# Designing a nanobody against bacterial ribonuclease P protein

The target is the protein component of bacterial ribonuclease P: MKNLSRFTKKEIKQFFSSARATYKSPELTILVRQKTDSHARILIVASRKVGNAPQRNKLKRQLRAIFYEEKLFQGNLDCAVLLRKKAQELLFKQLKEILVHHVT

The starting nanobody, numbered sequentially along its chain, is: QVQLVESGGGLVQAGGSLRLSCAASGITDDIYLMGWYRQAPGKERELVAGIILVLDMTYYADSVKGRFTISRDNAKNTVYLQMNSLKPEDTAVYYCAAERFGPRRSTYWGQGTQVTVSS

A model of the two together, with the target as the first chain:
Amino acid sequence: MKNLSRFTKKEIKQFFSSARATYKSPELTILVRQKTDSHARILIVASRKVGNAPQRNKLKRQLRAIFYEEKLFQGNLDCAVLLRKKAQELLFKQLKEILVHHVT
Amino acid sequence: QVQLVESGGGLVQAGGSLRLSCAASGITDDIYLMGWYRQAPGKERELVAGIILVLDMTYYADSVKGRFTISRDNAKNTVYLQMNSLKPEDTAVYYCAAERFGPRRSTYWGQGTQVTVSS
């Protein structure tokens, strides 16, 4: 969902200039940095290489659900998830384990 | 390995225009930004305009908004900076840059091209 504060265009540039990768695989890359708002935020990037629109939207919904349900917005790290070509091979449980481990 | 070659600099009168080109090779999928920095004598190098590649999102320094336009031609692996309404304050060496994310962040630089704007 878009209930979390969206990054503005300027905030996206600032995120990428200061973020570091904590996880990199053929399925996805996770970038993090110290949050700049009262709640941590997530940016999800899914290019057309990842799949068709329904496939990309499913992955985005799964990641947002994990971020909210695991209360990652209460943590200290803003994150970006850059979905890559093999992202569709991840099960929801695997996606959750990866995100929680590298964002907290 | 990333290689960046700039061209298009020169001397121009205030109010004039120039178009910079940056031919790129060796771009990898961990490059998140391609763009242009500039450095005037005695000043720090500053980002002027960039494209965040994974988002295809452009960014401009406030000092150049509305006057400069960054674009790219993916078929030629080339990034352009169209500079209009040039001012003497725009005088600097302009560098093409490619920035990667990762545990060891790094920036690849071109050789630079001089832009001089006379009053």

All structures and binding effects described here are computed predictions, not measurements.

## Variant 1

What happens with leucine in place of Val54, in the nanobody's CDR2?

Result: The variant is a poorer predicted binder than the starting design, which remains the incumbent. Val54 packs against the target's Phe16 and Val45, whereas leucine yields no reliable pose. Both residues are hydrophobic, so leucine's extra length or different branching may be the problem.

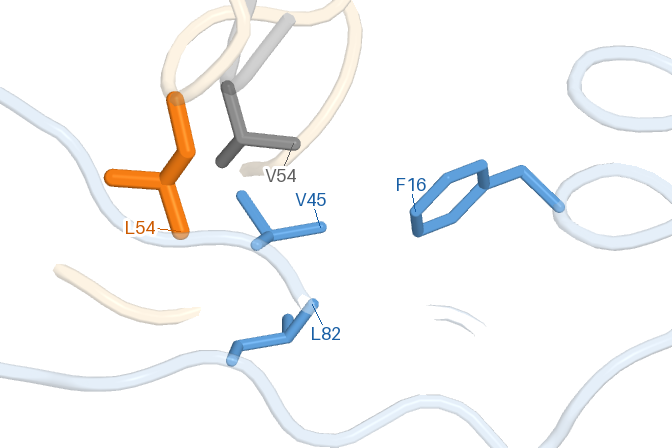
Leucine (orange) in place of Val54 (gray), with target residues Phe16, Val45 and Leu82 in blue. In every panel, a dashed line is a polar contact in that particular model; the description keeps to bonds found in a majority of the models.

## Variant 2

How does the nanobody fare with methionine in place of Arg105, in CDR3?

Result: This is a predicted loss. Arg105 rests against the target's Ser17 and hydrogen-bonds to its backbone. Methionine's side chain cannot donate that bond, which may explain why the complex is no longer modelled with confidence.

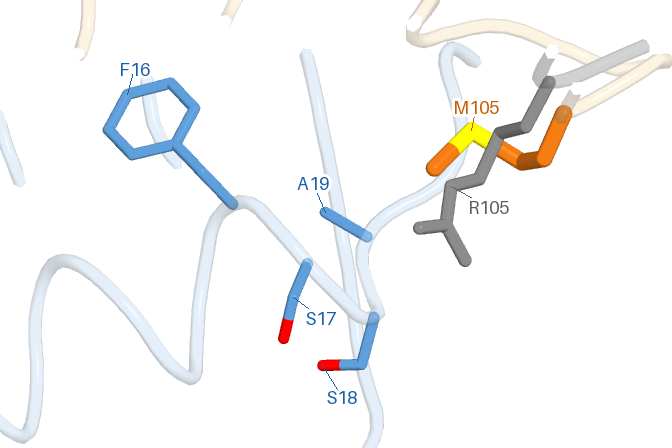
Methionine in place of Arg105, with target residues Phe16, Ser17, Ser18 and Ala19.

## Variant 3

What is the effect of asparagine in place of Asp29, in CDR1?

Result: Predicted binding is about unchanged, and the incumbent stays. Asp29 forms a salt bridge with the target's Arg84, which neutral asparagine only grazes. Meanwhile, the nanobody's Leu55 gains packing on target Phe16, and its Arg105 on Ser18. Either these contacts compensate or the bridge contributes little.

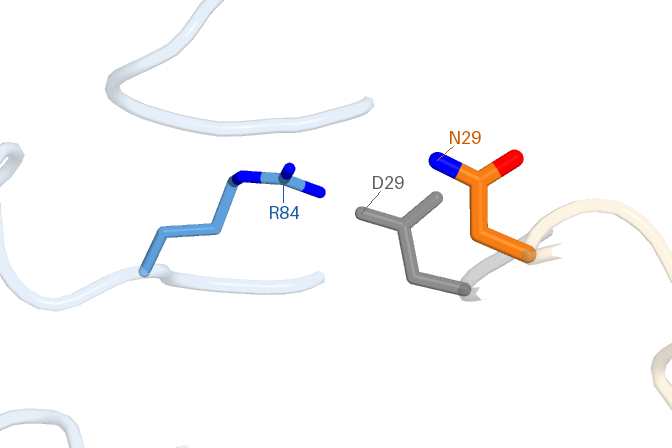
Asparagine in place of Asp29, with target residue Arg84.

## Variant 4

What follows from arginine in place of Glu99, in CDR3?

Result: The charge reversal makes a poorer predicted binder. Glu99 has no lasting contact with the target, yet the arginine variant lacks a dependable pose. The contacts do not explain this, though added positive charge may be unwelcome near a target rich in lysine and arginine.

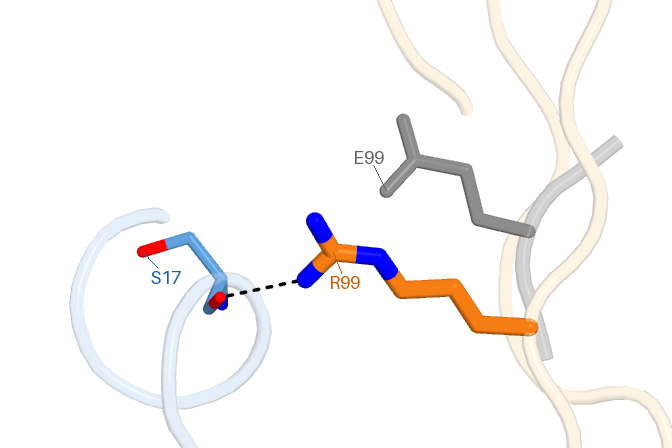
Arginine in place of Glu99, with target residue Ser17.

## Variant 5

How does aspartate in place of Gly102, in CDR3, affect the design?

Result: It brings a large predicted loss. Gly102 only brushes Ala21 on a target strand, and with aspartate the nanobody cannot be placed confidently. A charged group may be hard to accommodate so close to that strand.

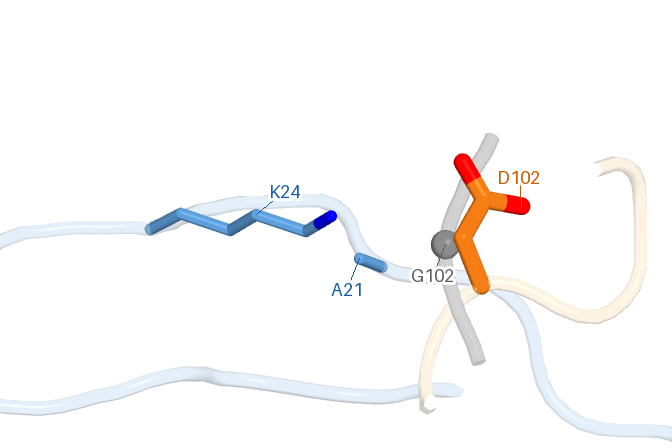
Aspartate in place of Gly102, with target residues Ala21 and Lys24.

## Variant 6

What does proline in place of Thr58, in CDR2, do?

Result: This variant is a better predicted binder and becomes the incumbent. The backbone of Thr58 hydrogen-bonds to the target's Lys9, while proline makes only glancing contact there. A lost bond does not explain a gain, but proline's ring may hold this stretch of backbone in a favorable shape.

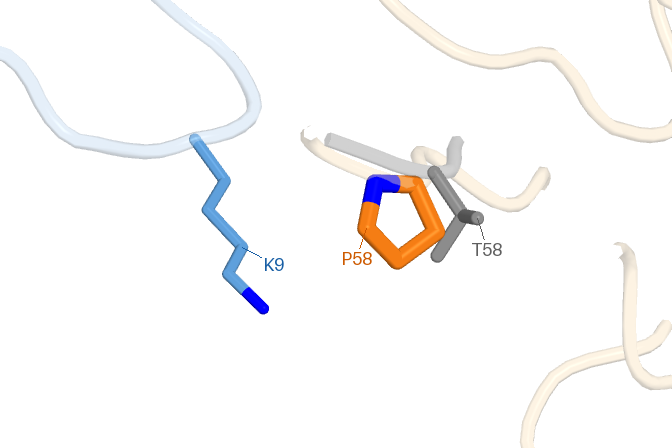
Proline in place of Thr58, with target residue Lys9.

## Variant 7

With Pro58 carried forward, what comes of lysine in place of Arg105?

Result: There is no clear predicted change, so arginine stays. Lysine preserves both the packing on target Ser17 and the hydrogen bond to its backbone, although the nanobody's framework residue Leu47 loses its packing on target Lys13. One long, positively charged donor apparently substitutes for another.

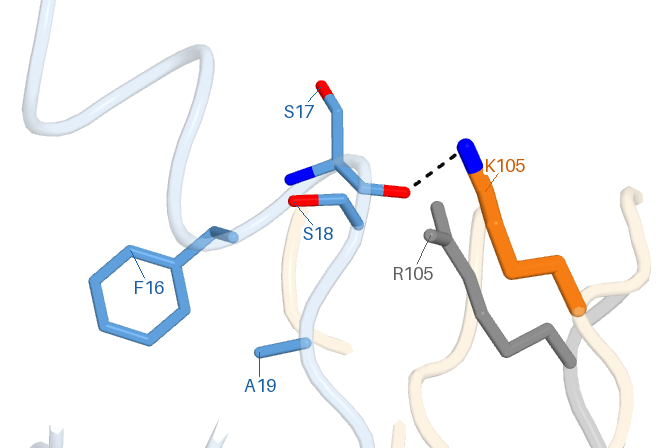
Lysine in place of Arg105, with target residues Phe16, Ser17, Ser18 and Ala19.

## Variant 8

How does the design respond to tryptophan in place of Leu55, in CDR2?

Result: It becomes a much poorer predicted binder. Leu55 lies against the target's Ile12 and Val45, a hydrophobic patch spanning a helix and a strand. Tryptophan gives no trustworthy pose, plausibly because its rigid double ring is too bulky for the space.

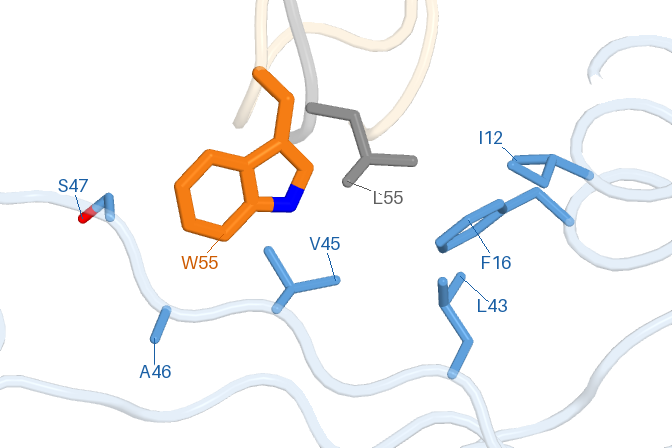
Tryptophan in place of Leu55, overlaid on the incumbent's pose, with target residues including Ile12, Phe16 and Val45.

## Variant 9

What happens with leucine in place of Arg105?

Result: The outcome is a predicted loss. Arginine's packing and hydrogen bond at target Ser17 disappear, and leucine finds no consistent contact of its own. Together with methionine and lysine, this suggests that the position needs a hydrogen-bond donor, a positive charge, or both.

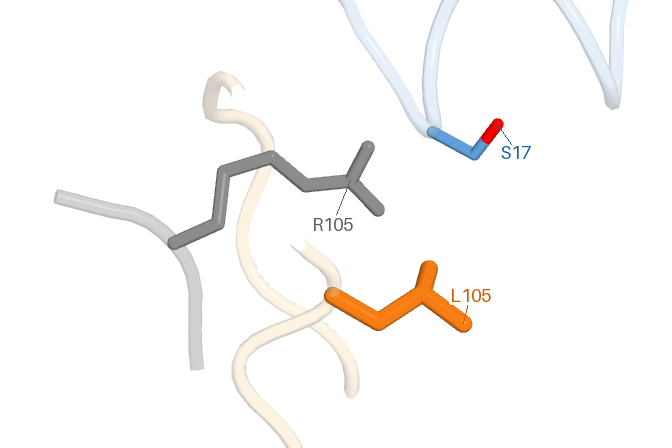
Leucine in place of Arg105, with the incumbent overlaid on the new pose and target residue Ser17 shown.

## Variant 10

What is the effect of glutamate in place of Leu55?

Result: A large predicted loss follows. Leucine's packing on target Ile12 and Val45 gives way to an uncertain pose. Burying a carboxylate against nonpolar side chains is probably costly, even on a positively charged target.

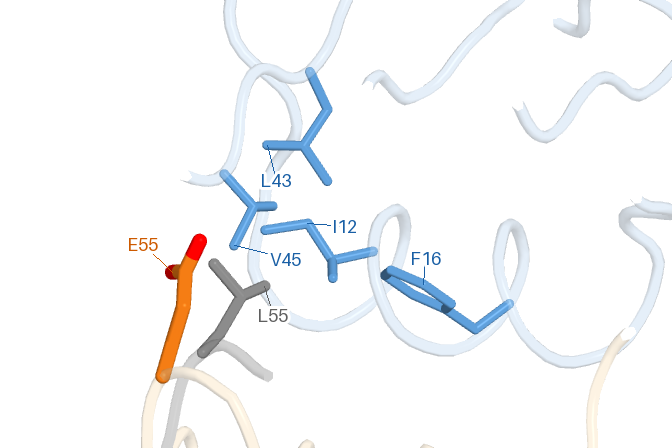
Glutamate in place of Leu55, overlaid on the incumbent's pose, with target residues Ile12, Phe16, Leu43 and Val45.

## Variant 11

How does the nanobody fare with lysine in place of Tyr59, in CDR2?

Result: It is a far poorer predicted binder. Tyr59 packs against Lys13 on a target helix, and the variant has no convincing pose. The mutation likely removes a flat surface for Lys13 to lie on while bringing like charges together.

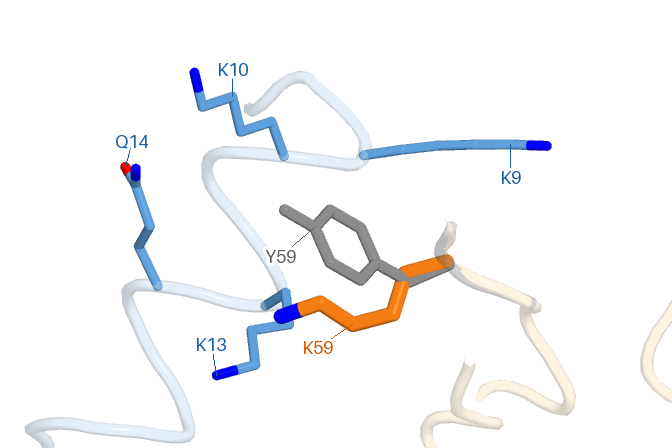
Lysine in place of Tyr59, overlaid on the incumbent's pose, with target residues Lys9, Lys10, Lys13 and Gln14.

## Variant 12

What comes of serine in place of Leu55?

Result: The predicted loss is large, and no reliable pose emerges. Small, polar serine probably cannot cover target Ile12 and Val45 as leucine does. With bulky, charged and small replacements all faring badly, the site appears to need a medium-sized hydrophobic residue.

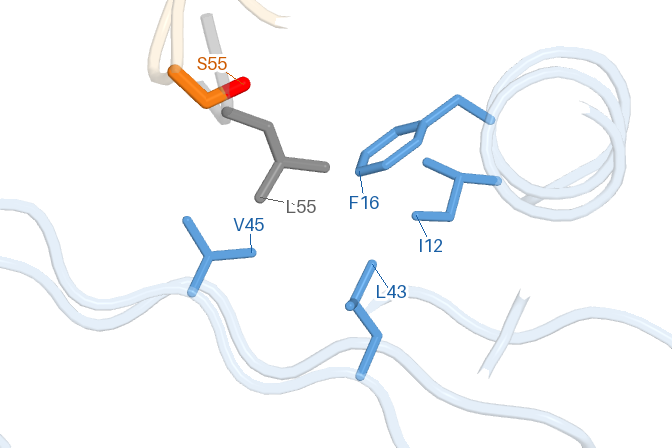
Serine in place of Leu55, overlaid on the incumbent's pose, with target residues Ile12, Phe16, Leu43 and Val45.

## Variant 13

What does threonine in place of Gly102 do?

Result: It gives a large predicted gain, and this variant is the new incumbent. Like glycine, threonine only skims the target's Arg20 and Ala21, so the contact changes lie elsewhere. The nanobody's Tyr32 shifts from target Phe16 to Leu31 and Leu82, and its Leu33 now packs on Phe16. Its Leu47 and Ile52 lose their packing on target Lys13.

Threonine may steady CDR3 and so help reseat the nanobody. Unlike aspartate, it is neutral and branched at the beta carbon, which favors an extended backbone.

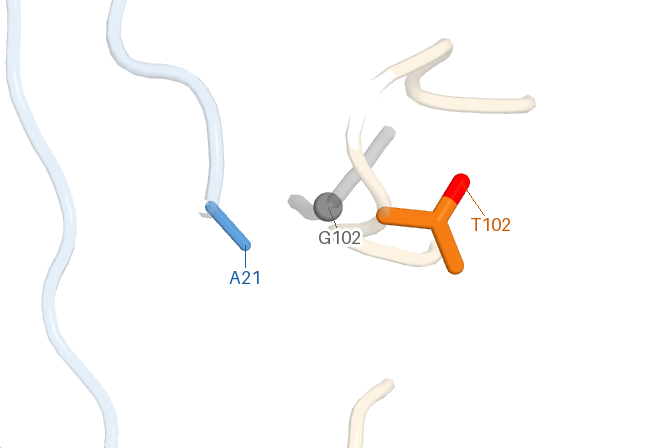
Threonine in place of Gly102, with target residue Ala21.

## Variant 14

With Pro58 and Thr102 retained, what follows from tyrosine in place of Arg104, in CDR3?

Result: The variant is a much poorer predicted binder. Arg104 has only marginal contact with the target's Arg20, and tyrosine has no steady partner. Elsewhere, the nanobody loses a salt bridge from Asp29 to target Lys24 and the packing of Tyr32 on target Leu31. Arg104 may therefore support the binding geometry indirectly.

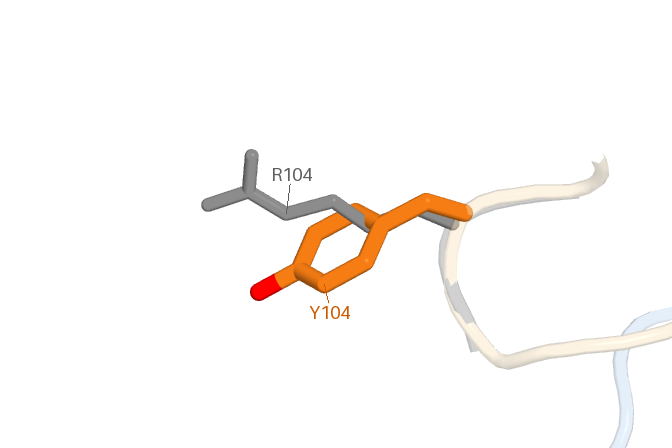
Tyrosine in place of Arg104, with no target residue near enough to draw.

## Variant 15

How does isoleucine in place of Phe101, in CDR3, affect the design?

Result: This is a predicted gain, and the variant takes over as incumbent. Phe101 packs on the target's Phe16, Ala19 and Leu31, whereas isoleucine packs on Arg20. The nanobody's Thr102 gains a backbone-to-backbone hydrogen bond with target Ala21, and its Arg105 gains packing on Ser18. Its Tyr32 trades target Leu31 for Phe16, and its Val54 loses packing on target Leu82.

The smaller, beta-branched side chain may let CDR3 settle against the target strand.

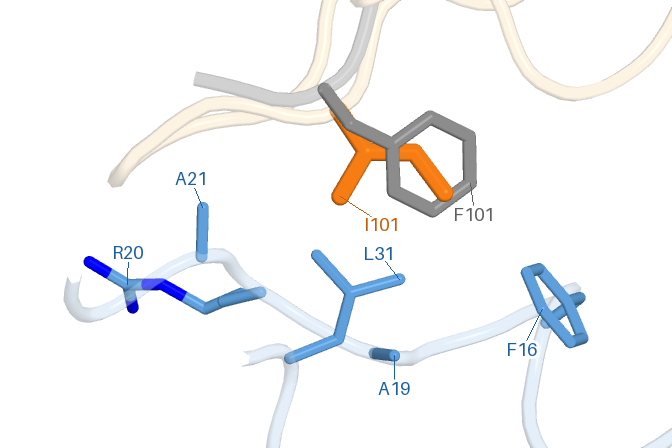
Isoleucine in place of Phe101, with target residues Phe16, Ala19, Arg20, Ala21 and Leu31.

## Variant 16

With Ile101 also carried forward, what happens with isoleucine in place of Val54?

Result: Predicted binding stays about level, so valine remains. In the incumbent, Val54 packs on target Phe16, and isoleucine extends this to Val45 and Leu82 without a clear benefit. Beta branching may be why isoleucine is tolerated and leucine is not, although the two are tested in different backgrounds.

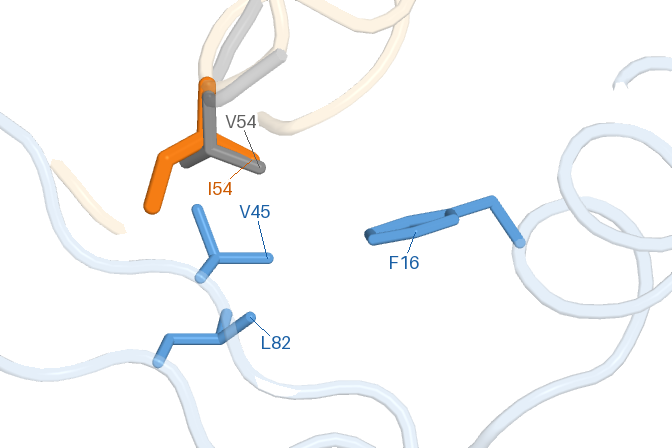
Isoleucine in place of Val54, with target residues Phe16, Val45 and Leu82.

## The final design

The best design overall is variant 15, which carries Pro58, Ile101 and Thr102. It is a far better predicted binder than the start, and its interface is modelled with confidence.

Its sequence is: QVQLVESGGGLVQAGGSLRLSCAASGITDDIYLMGWYRQAPGKERELVAGIILVLDMPYYADSVKGRFTISRDNAKNTVYLQMNSLKPEDTAVYYCAAERITPRRSTYWGQGTQVTVSS

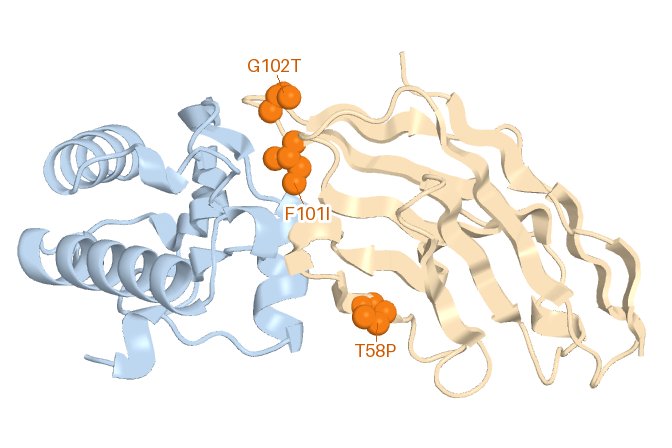
The final complex, with the target in pale blue, the nanobody in pale orange and the mutated side chains as orange spheres.

## What this target wants from a binder

The predictions favor hydrophobic cover for the target's Ile12, Phe16, Val45 and Leu82, supplied by the nanobody's Tyr32, Leu33, Ile52, Val54, Leu55 and Met57. Shape matters here: valine or isoleucine suits position 54, and leucine suits 55. Alongside, Tyr59 packs on target Lys13, and proline is preferred to threonine at 58.

In CDR3, they favor beta-branched Ile101 and Thr102, with the backbone of Thr102 bonding to target Ala21 and that of Pro103 to Arg20. Position 105 suits a long, positively charged donor, and arginine there bonds to the backbone of target Phe16, Ser17 and Ala19. The nanobody's Asp29 bridges to target Lys24 and Arg84, although asparagine is tolerated in the starting design.

The predictions disfavor leucine at nanobody position 54, very bulky or polar residues at 55, lysine at 59, arginine at 99, aspartate at 102, tyrosine at 104 and hydrophobic residues at 105.